Designing an antibody Fv against a nucleotide pyrophosphohydrolase

The target is a nucleotide pyrophosphohydrolase from an Acidobacteriota bacterium, or possibly one domain of it: MSLLPLTPPQSSDSNTNWRDLYRAALLELDPSKLAQRVAEAESAVTAKANELFRNGDGNSEESEDLSDALYALQALRSVLKHASTTVDKPNDMEVA

The starting Fv, with VH and VL each numbered sequentially, is: VH: EVQLVESGGGLVQPGGSLRLSCATSGFTFSDFEMSWVRQPPGKALEWLGFIRTESAGSTTEYSASVKGRFSISRDNSQSILYLQMNTLRAEDSATYYCARGTFLESRVSYWGQGTSVTVSS VL: DIVMTQSPSSLAVSAGEKVTMSCKSSQSVIHQFLKKNVLAWYQQKPGQSPKLLIYWNSNRGSGVPDRFTGSGSGTDFTLTINGVQAEDLAVYYCKQSLNGVTFGGGTKLELK

Folding the sequences together gives this model.
């Protein structure tokens, strides 16, 4: 059986590529790891979007790609919230 | 503007080798996954494989049809993508395209104009 | 591998007509968490490289006219051109990228 890239990309600290993190979240098959992948990707997407806005590049191709990615990541986060209502409800609240 | 230009195609005998290049400009090459796709004359497109970004370690995946015979690499300092083709067969005759972008989320696809490879004895 | 089967292989229509073409996958192409189809449509005009029309089955690529729509789900997909124009004469390919990347065989659109 051939799956799309099975190994999530490795990312470096200061040169974290938001596209790598987004792809890692989309390709994560293990629900227990998905929450971390989504959180990392959302943080990187938001940081890059803010950078583009500060630099006046809010209408670039990259800005449009970031918007699409954020929408998909928020959908993944919603899936995680519904799954967690049956398993883990306590004070361990997700950050929006 | 984004540009992708393939080169290195030509006539080669069965069993031979050929290296294709894809020179890129107009974007931060190292931030993007890159793919090779081929199209035999008058036939459908066939994805061959892709190479991940520099930050993801430039790892590769291949279609079953070329795995073990073809190798994708990238020179991020020169913004050039490569396809090394070994043990060529007649069925490898095609136009070869490089393409930018991820296969899951791109609003825009960029493809080169293609370079022709003919494997003939 | 997921096999993508397109039909018909070719069709001819008059300008202004509505055109539909089919793409069927041997396995579901739905992303297990997003519940979206990882399916794209490409247009290839003679002598040109392919151009993205539709991604995620229903999203139009940049600059793609709204007469192009993608529909269907799971294993059965349709590209619709609502009001065919002369510049739409091309071969159309579907592609799945959920598990590997595979293209359909193409549907050639001709003008009567």
């Amino acid at each position: 059986m051939s799956l799309l890239p099975l190994t999530p990309p490795q990312s470096s600290d200061s040169n974290t590529n938001w596209r790598d993190l987004y792809r890692a979240a989309l390709l994560e098959l293990d629900p227990s790891k998905l929450a971390q992948r989504v959180a990392e990707a959302e943080s990187a997407v938001t940081a890059k979007a803010n950078e583009l806005f500060r630099n006046g590049d809010g209408n670039s191709e990259e800005s449009e790609d970031l918007s699409d990615a954020l929408y998909a990541l928020q959908a993944l986060r919603s899936v995680l919230k519904h799954a967690s209502t049956t398993v883990d409800k306590p004070n361990d609240m997700e950050v929006a | 503007e984004v540009q992708l230009v393939e080169s290195g195609g030509g006539l080669v005998q069965p069993g031979g080798s050929l290296r294709l290049s894809c020179a890129t400009s107009g974007f931060t090459f190292s931030d993007f996954e890159m793919s090779w796709v081929r199209q035999p004359p008058g036939k459908a497109l066939e994805w061959l494989g892709f190479i991940r970004t520099e930050s993801a370690g430039s790892t590769t995946e291949y279609s079953a049809s070329v795995k073990g015979r073809f190798s994708i690499s990238r020179d991020n300092s020169q913004s050039i993508l490569y396809l090394q083709m070994n043990t060529l067969r007649a069925e490898d005759s095609a136009t070869y395209y490089c393409a930018r972008g991820t296969f899951l989320e791109s609003r825009v696809s960029y493809w080169g104009q293609g370079t022709s490879v003919t494997v003939s004895s | 591998d997921i096999v993508m089967t397109q039909s018909p292989s070719s069709l001819a229509v008059s300008a202004g007509e509505k055109v539909t073409m089919s793409c069927k996958s041997s396995q579901s192409v739905i992303h297990q968490f997003l519940k979206k189809n990882v399916l794209a449509w490409y247009q290839q005009k003679p002598g040109q490289s392919p151009k993205l029309l539709i991604y995620w089955n229903s999203n139009r690529g940049s600059g793609v006219p709204d007469r192009f729509t993608g529909s269907g789900s799971g294993t059965d997909f349709t590209l619709t051109i609502n009001g065919v124009q002369a510049e739409d004469l091309a071969v159309y390919y579907c592609k799945q990228s959920l598990n590997g990347v595979t293209f359909g065989g193409g549907t050639k659109l001709e003008l009567k």

Every structure and every effect on binding described here is computed rather than measured.

What happens on changing L to I at VL position 34, where the CDR-L1 leucine rests against target A75 and L76? Predicted affinity decreases, and the starting design remains the parent sequence. The mutant has no reliable modelled pose. Isoleucine is equally hydrophobic but branches closer to the backbone, so this helical patch may be sensitive to shape.

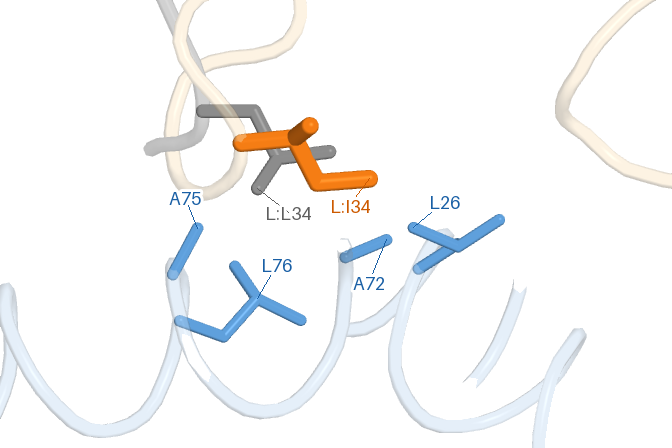
L to I at VL position 34 is laid onto the parent pose near target A75 and L76, with the old side chain gray, the new one orange and the target residues blue. Throughout, dashed lines are the polar contacts of just the one model drawn; a bond that most other predictions lack is treated as absent in the text.

Neither VL L98 nor VL G100, both in CDR-L3, keeps a steady hold on the target, so what comes of L to V at position 98 with G to T at position 100? The pair is expected to hurt badly and is dropped. Contacts do not explain this, and the mutant cannot be placed with confidence. Two beta-branched residues, one replacing a flexible glycine, might distort the loop.

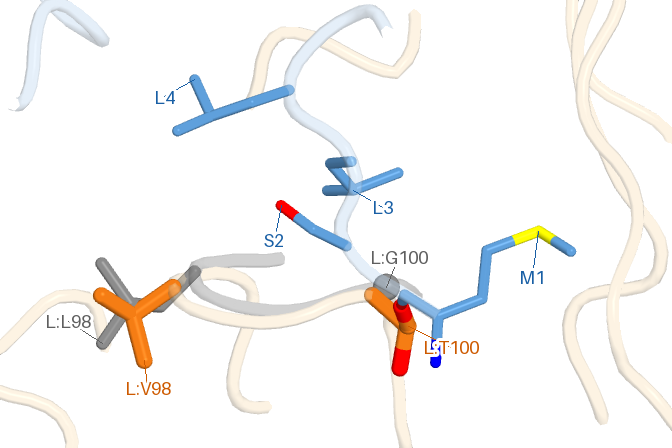
L to V at VL position 98 and G to T at VL position 100 are shown with target M1, S2, L3 and L4.

How does L to G at VL position 34 fare, removing the side chain that meets target A75 and L76? Predicted affinity falls steeply, so leucine stays. No dependable pose emerges, but glycine costs more than isoleucine did, suggesting that the patch needs nonpolar bulk first and a particular shape second.

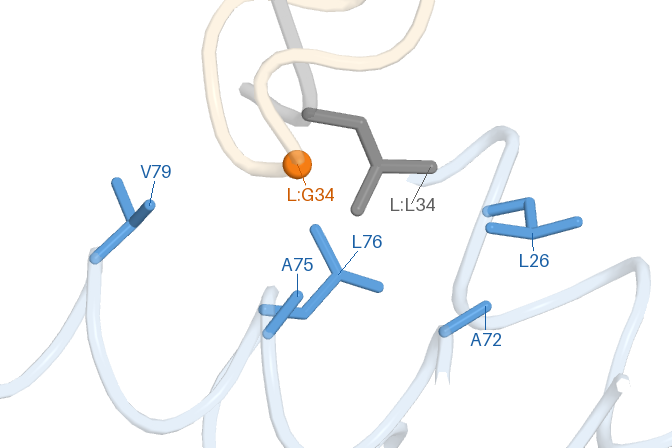
L to G at VL position 34 appears beside target A72, A75, L76 and V79.

In CDR-L1, VL Q32 hydrogen bonds to the backbone of target L29. What does Q to Y at position 32 do? This mutant underperforms in silico and is set aside. Its contacts are uncertain, though a rigid aromatic ring may be unable to put a donor where the flexible glutamine does.

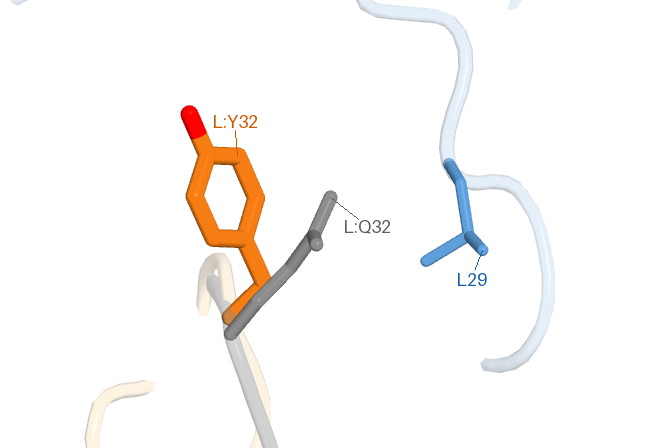
Q to Y at VL position 32 is drawn with target L29.

VH F50 lies against target R23, while VH R107 in CDR-H3 packs and forms salt bridges with target E64 and D68. What follows from F to M at position 50 together with R to Y at position 107? The result is far inferior by the score, and neither change is kept. There is no trustworthy pose. Losing a positive charge beside two carboxylates is a plausible cause, but the loss of the ring at position 50 could also contribute.

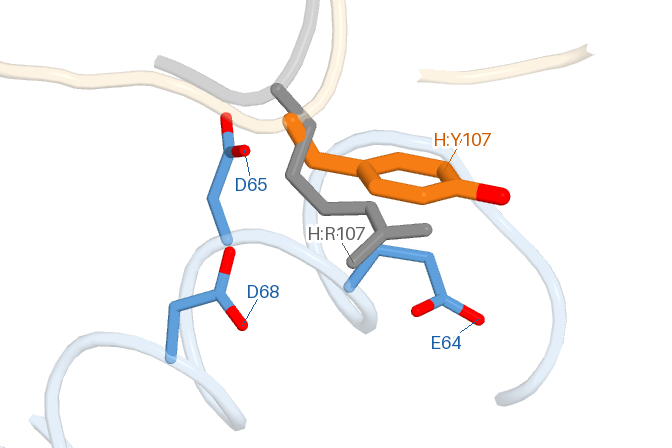
R to Y at VH position 107 is shown with target E64, D65 and D68.

VH T53 touches and hydrogen bonds to target D20, and VH Y110 leans on target E61. What about T to I at position 53 plus Y to H at position 110? Predicted affinity decreases sharply, leaving the parent sequence as it is. The binding geometry is unresolved. Isoleucine has no hydroxyl to offer the aspartate and histidine is smaller than tyrosine, so either change could be responsible.

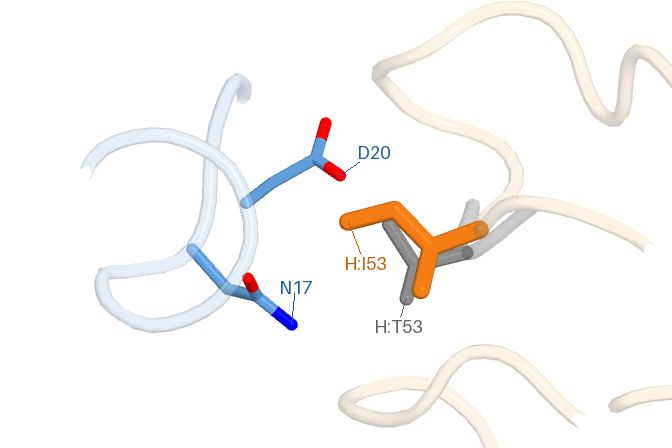
T to I at VH position 53 appears with target N17 and D20.

VH S55 also hydrogen bonds to target D20, whereas VL G100 has no regular partner. How does S to R at VH position 55 work out alongside G to A at VL position 100? The mutant underperforms greatly in silico and is discarded, with no convincing pose. Arginine could in principle pair with aspartate, but it may be too long for a site that serine reaches. Replacing the CDR-L3 glycine may carry its own cost.

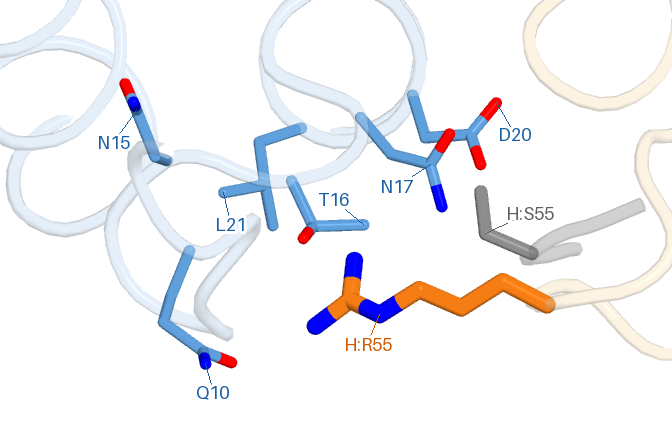
S to R at VH position 55 is drawn among target N15, T16, N17 and D20.

The framework residue VL Y55 hydrogen bonds to target D68, and VL V101 in CDR-L3 makes no lasting contact. What is the effect of Y to S at position 55 with V to T at position 101? The combination is expected to hurt and is not adopted. No pose is secure enough to inspect. Serine retains a hydroxyl but probably cannot reach as far, although the two changes cannot be separated.

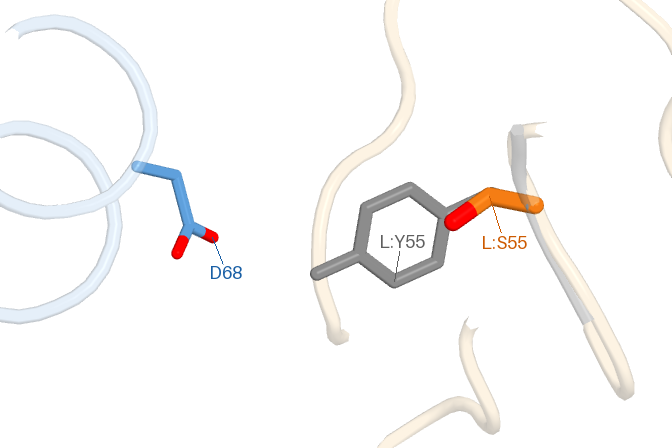
Y to S at VL position 55 is shown with target D68.

VL F33 in CDR-L1 nestles among target L29, P31 and L34, while VL L98 has no steady contact. Where do F to L at position 33 and L to S at position 98 lead? Predicted affinity falls a long way, and the parent sequence stands. The mutant's placement is uncertain. Leucine may fill the hydrophobic patch less well than a ring, or VL L98 may support its own loop.

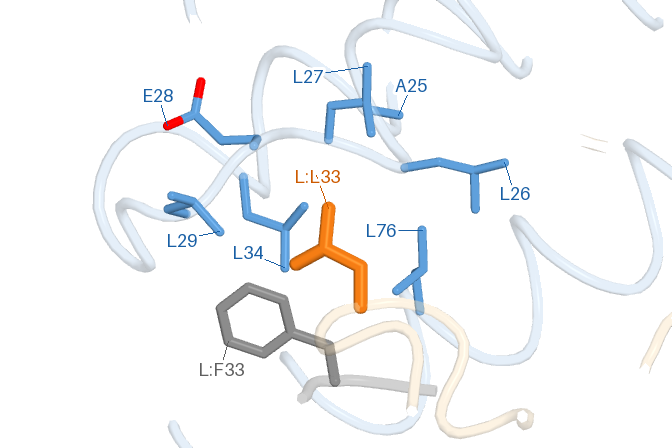
F to L at VL position 33 is laid onto the parent pose near target L26, L29, L34 and L76.

VL K36 in CDR-L1 only grazes target Y71. What happens with K to S at position 36? Predicted affinity increases greatly, and this mutant becomes the parent sequence.

The pose shifts, and the serine sits against target D92 and M93, near the end of the chain. VL K35 gains a backbone-to-backbone hydrogen bond with target N91, VL W56 meets target M93, and VL S58 meets target D92. Meanwhile VH L104 loses its packing against target L26, and VH R107 its salt bridge to target E64. Removing the long lysine probably makes room for the target's tail to approach VL.

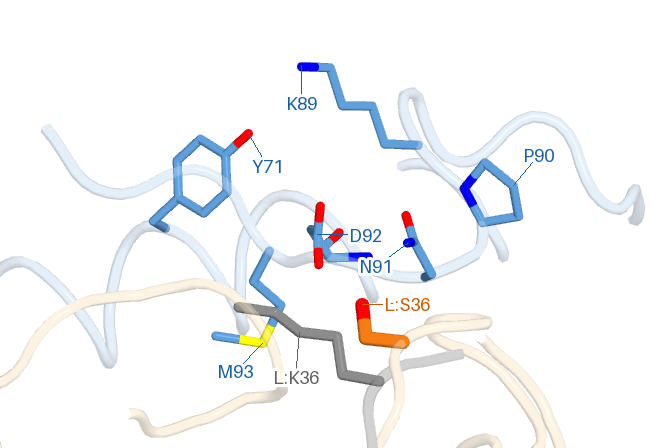
K to S at VL position 36 appears with target Y71, N91, D92 and M93.

VH L104 in CDR-H3 now just brushes target Y22, R23 and L26, and VL S58 in CDR-L2 rests on target D92. What comes of L to N at VH position 104 with S to T at VL position 58? The mutant outperforms the parent sequence in silico, and both changes are carried forward.

Neither new residue holds a steady contact. VH E105 gains packing against target R23, while the backbone bond from VL K35 to target N91 disappears. A polar residue in place of an underused leucine may let CDR-H3 settle differently, but the contacts give no clear explanation and neither change can take sole credit.

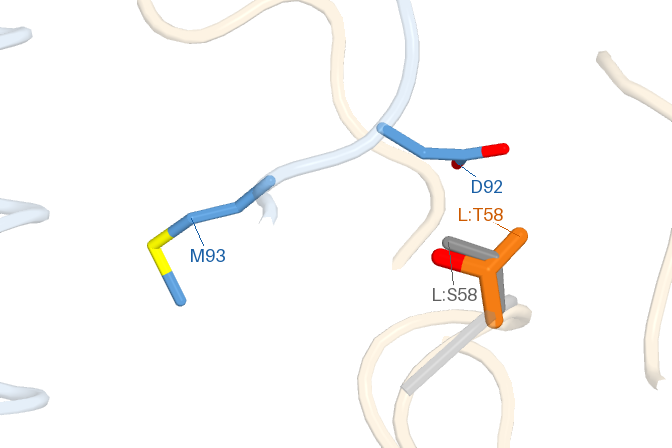
S to T at VL position 58 is drawn with target D92 and M93.

What does S to P at VH position 55 do, given that this CDR-H2 serine still hydrogen bonds to target D20? It is inferior by the score, so serine is retained. Proline makes only glancing contact with target T16 and D20, and VH F103 no longer lies against target R23. The missing hydrogen bond is the likely cost, since proline has no donor, and a stiffer loop may add to it.

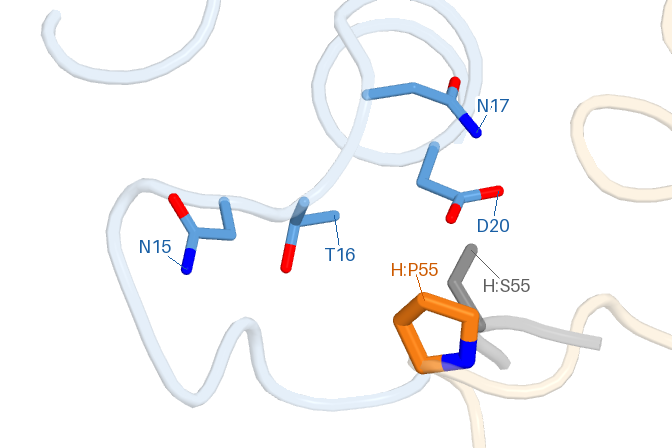
S to P at VH position 55 is shown near target T16, N17 and D20.

The ring of VL F33 now contacts target V79 as well as L29, P31 and L34. How does F to R at position 33 fare? This change is expected to hurt severely and is rejected. Although no reliable pose is available, a charged group probably suits this nonpolar cluster poorly, as it would shed water without an obvious partner in return.

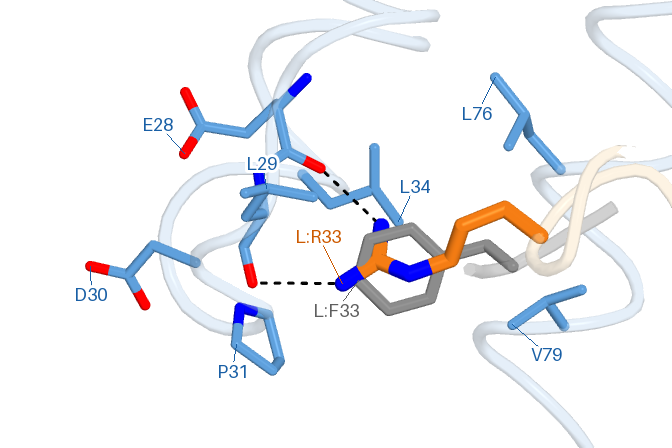
F to R at VL position 33 appears among target L29, P31, L34 and V79.

VH R52, close to the like-charged target R23 in the starting design, now has no steady contact. What if R to E at VH position 52 accompanies S to P at VH position 55, the serine bonded to target D20? Predicted affinity decreases steeply, and both changes are dropped. The glutamate finds no partner, the proline scarcely reaches target D20, and VH E105 loses its packing against target R23. Proline alone costs less, so the charge reversal seems to add harm, perhaps by disturbing the nearby binder loops.

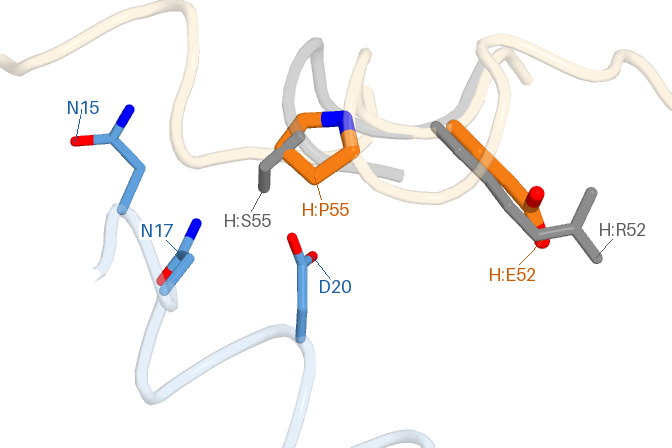
R to E at VH position 52 and S to P at VH position 55 are drawn with target N15, N17 and D20.

Suppose R to E at VH position 52 is paired with N to R at VL position 59 in CDR-L2, where neither old residue steadily touches the target. What then? The mutant underperforms by a wide margin in silico and is not kept.

The new arginine forms a salt bridge with target D68, lies along target M93, E94 and V95, and hydrogen bonds to the E94 backbone. The glutamate again has no steady contact, and VH E105 again loses its packing against target R23. That repetition casts suspicion on position 52, though the arginine is not tested alone. Added contacts do not guarantee higher predicted affinity.

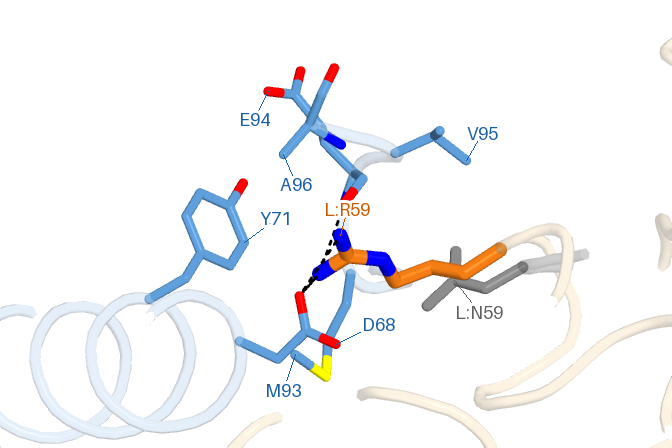
N to R at VL position 59 is shown with target D68, M93, E94 and V95.

VH S106 in CDR-H3 hydrogen bonds to target D65. What follows from S to D at position 106? Predicted affinity falls sharply, and serine stays. The mutant cannot be positioned reliably, but repulsion is a reasonable inference, because a donor becomes a negative charge facing the helix that carries target E61, E64, D65 and D68.

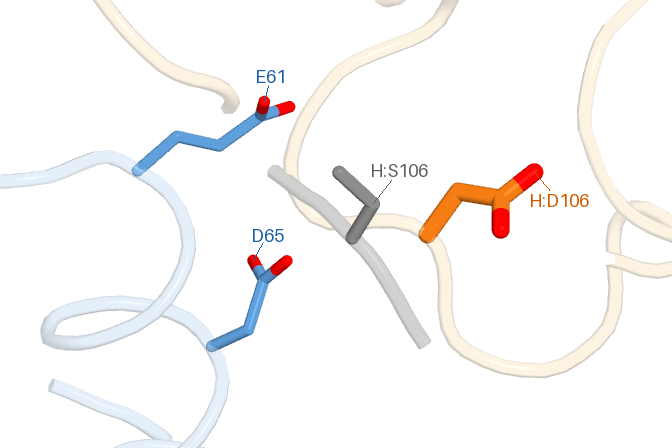
S to D at VH position 106 appears with target E61 and D65.

VH R100 forms a salt bridge with target E61, while VL S36 has no steady contact in the current parent sequence. How do R to K at VH position 100 and S to T at VL position 36 turn out? They are far inferior by the score and are discarded. The pose shifts, neither new residue engages the target consistently, and VH F103 loses its packing against target R23. Lysine may lack the reach and geometry for the salt bridge, or threonine's extra methyl may disturb a position already shown to be sensitive.

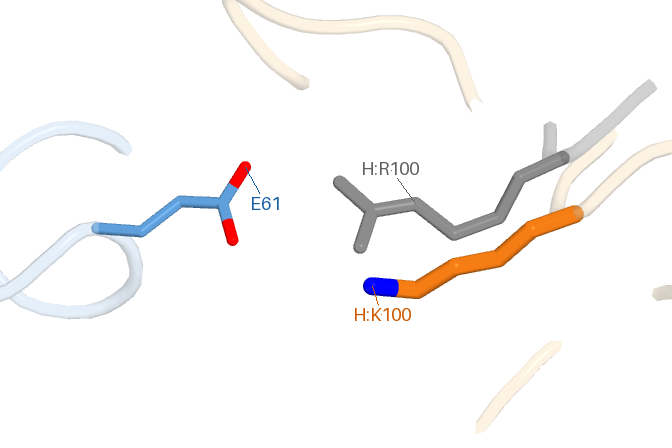
R to K at VH position 100 is drawn with target E61.

VH A56 lightly touches target D20, and VH R107 lies against target E64 while forming a salt bridge with target D68. What results from A to S at position 56 with R to T at position 107? Predicted affinity decreases greatly, so the parent sequence is unchanged. No credible pose is found. Both mutants lacking this arginine do poorly, which fits a need for positive charge here, although each carries a second change.

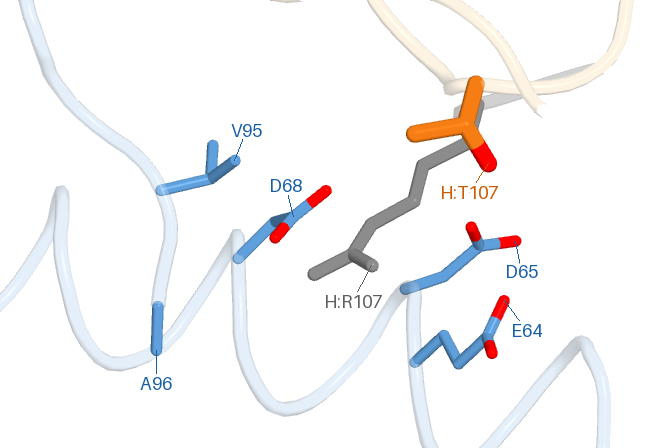
R to T at VH position 107 is laid onto the parent pose near target E64, D65 and D68.

The best design overall carries K to S at VL position 36, S to T at VL position 58 and L to N at VH position 104. It far outperforms the starting design in silico, and its interface is predicted with moderate confidence.

Its sequence is: VH: EVQLVESGGGLVQPGGSLRLSCATSGFTFSDFEMSWVRQPPGKALEWLGFIRTESAGSTTEYSASVKGRFSISRDNSQSILYLQMNTLRAEDSATYYCARGTFNESRVSYWGQGTSVTVSS VL: DIVMTQSPSSLAVSAGEKVTMSCKSSQSVIHQFLKSNVLAWYQQKPGQSPKLLIYWNTNRGSGVPDRFTGSGSGTDFTLTINGVQAEDLAVYYCKQSLNGVTFGGGTKLELK

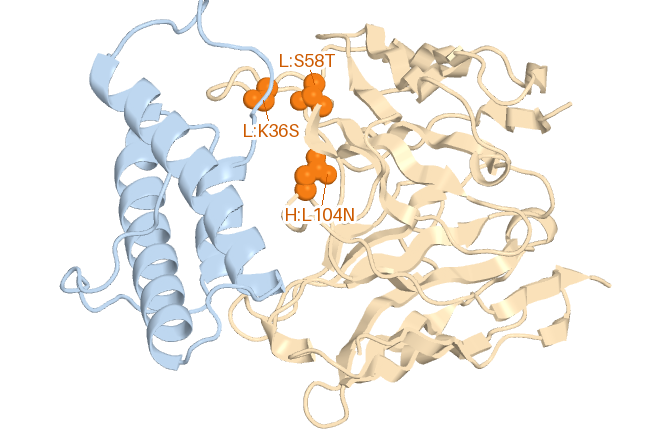
The whole final complex is shown with the target pale blue, the binder pale orange and the side chains that differ from the start as orange spheres.

The predictions favor a binder that meets the target's acidic helix with positive charges and hydrogen bond donors. Arginines at VH positions 100 and 107 pair with target E61 and D68, while VH Y110, VH S106 and VL Y55 hydrogen bond to target E61, D65 and D68, respectively. Around target D20 they favor small hydroxyl residues, VH T53 and S55. Target R23 is met by the acidic VH E33 and E105 and the ring of VH F103, though these are never varied.

On the hydrophobic surface, the predictions favor phenylalanine at VL position 33 against target L29, P31, L34 and V79, and leucine at VL position 34 against target A75 and L76. Glutamine is preferred to tyrosine at VL position 32. The clearest single gain comes from a small serine at VL position 36, while VH N104 and VL T58 are supported only as a pair.

The predictions argue against arginine at VL position 33, glycine or isoleucine at VL position 34, proline at VH position 55, and negative charge at VH position 106 and probably VH position 52. Changes to CDR-L3 also call for caution, since every mutant that includes one loses predicted affinity, although none is tested alone.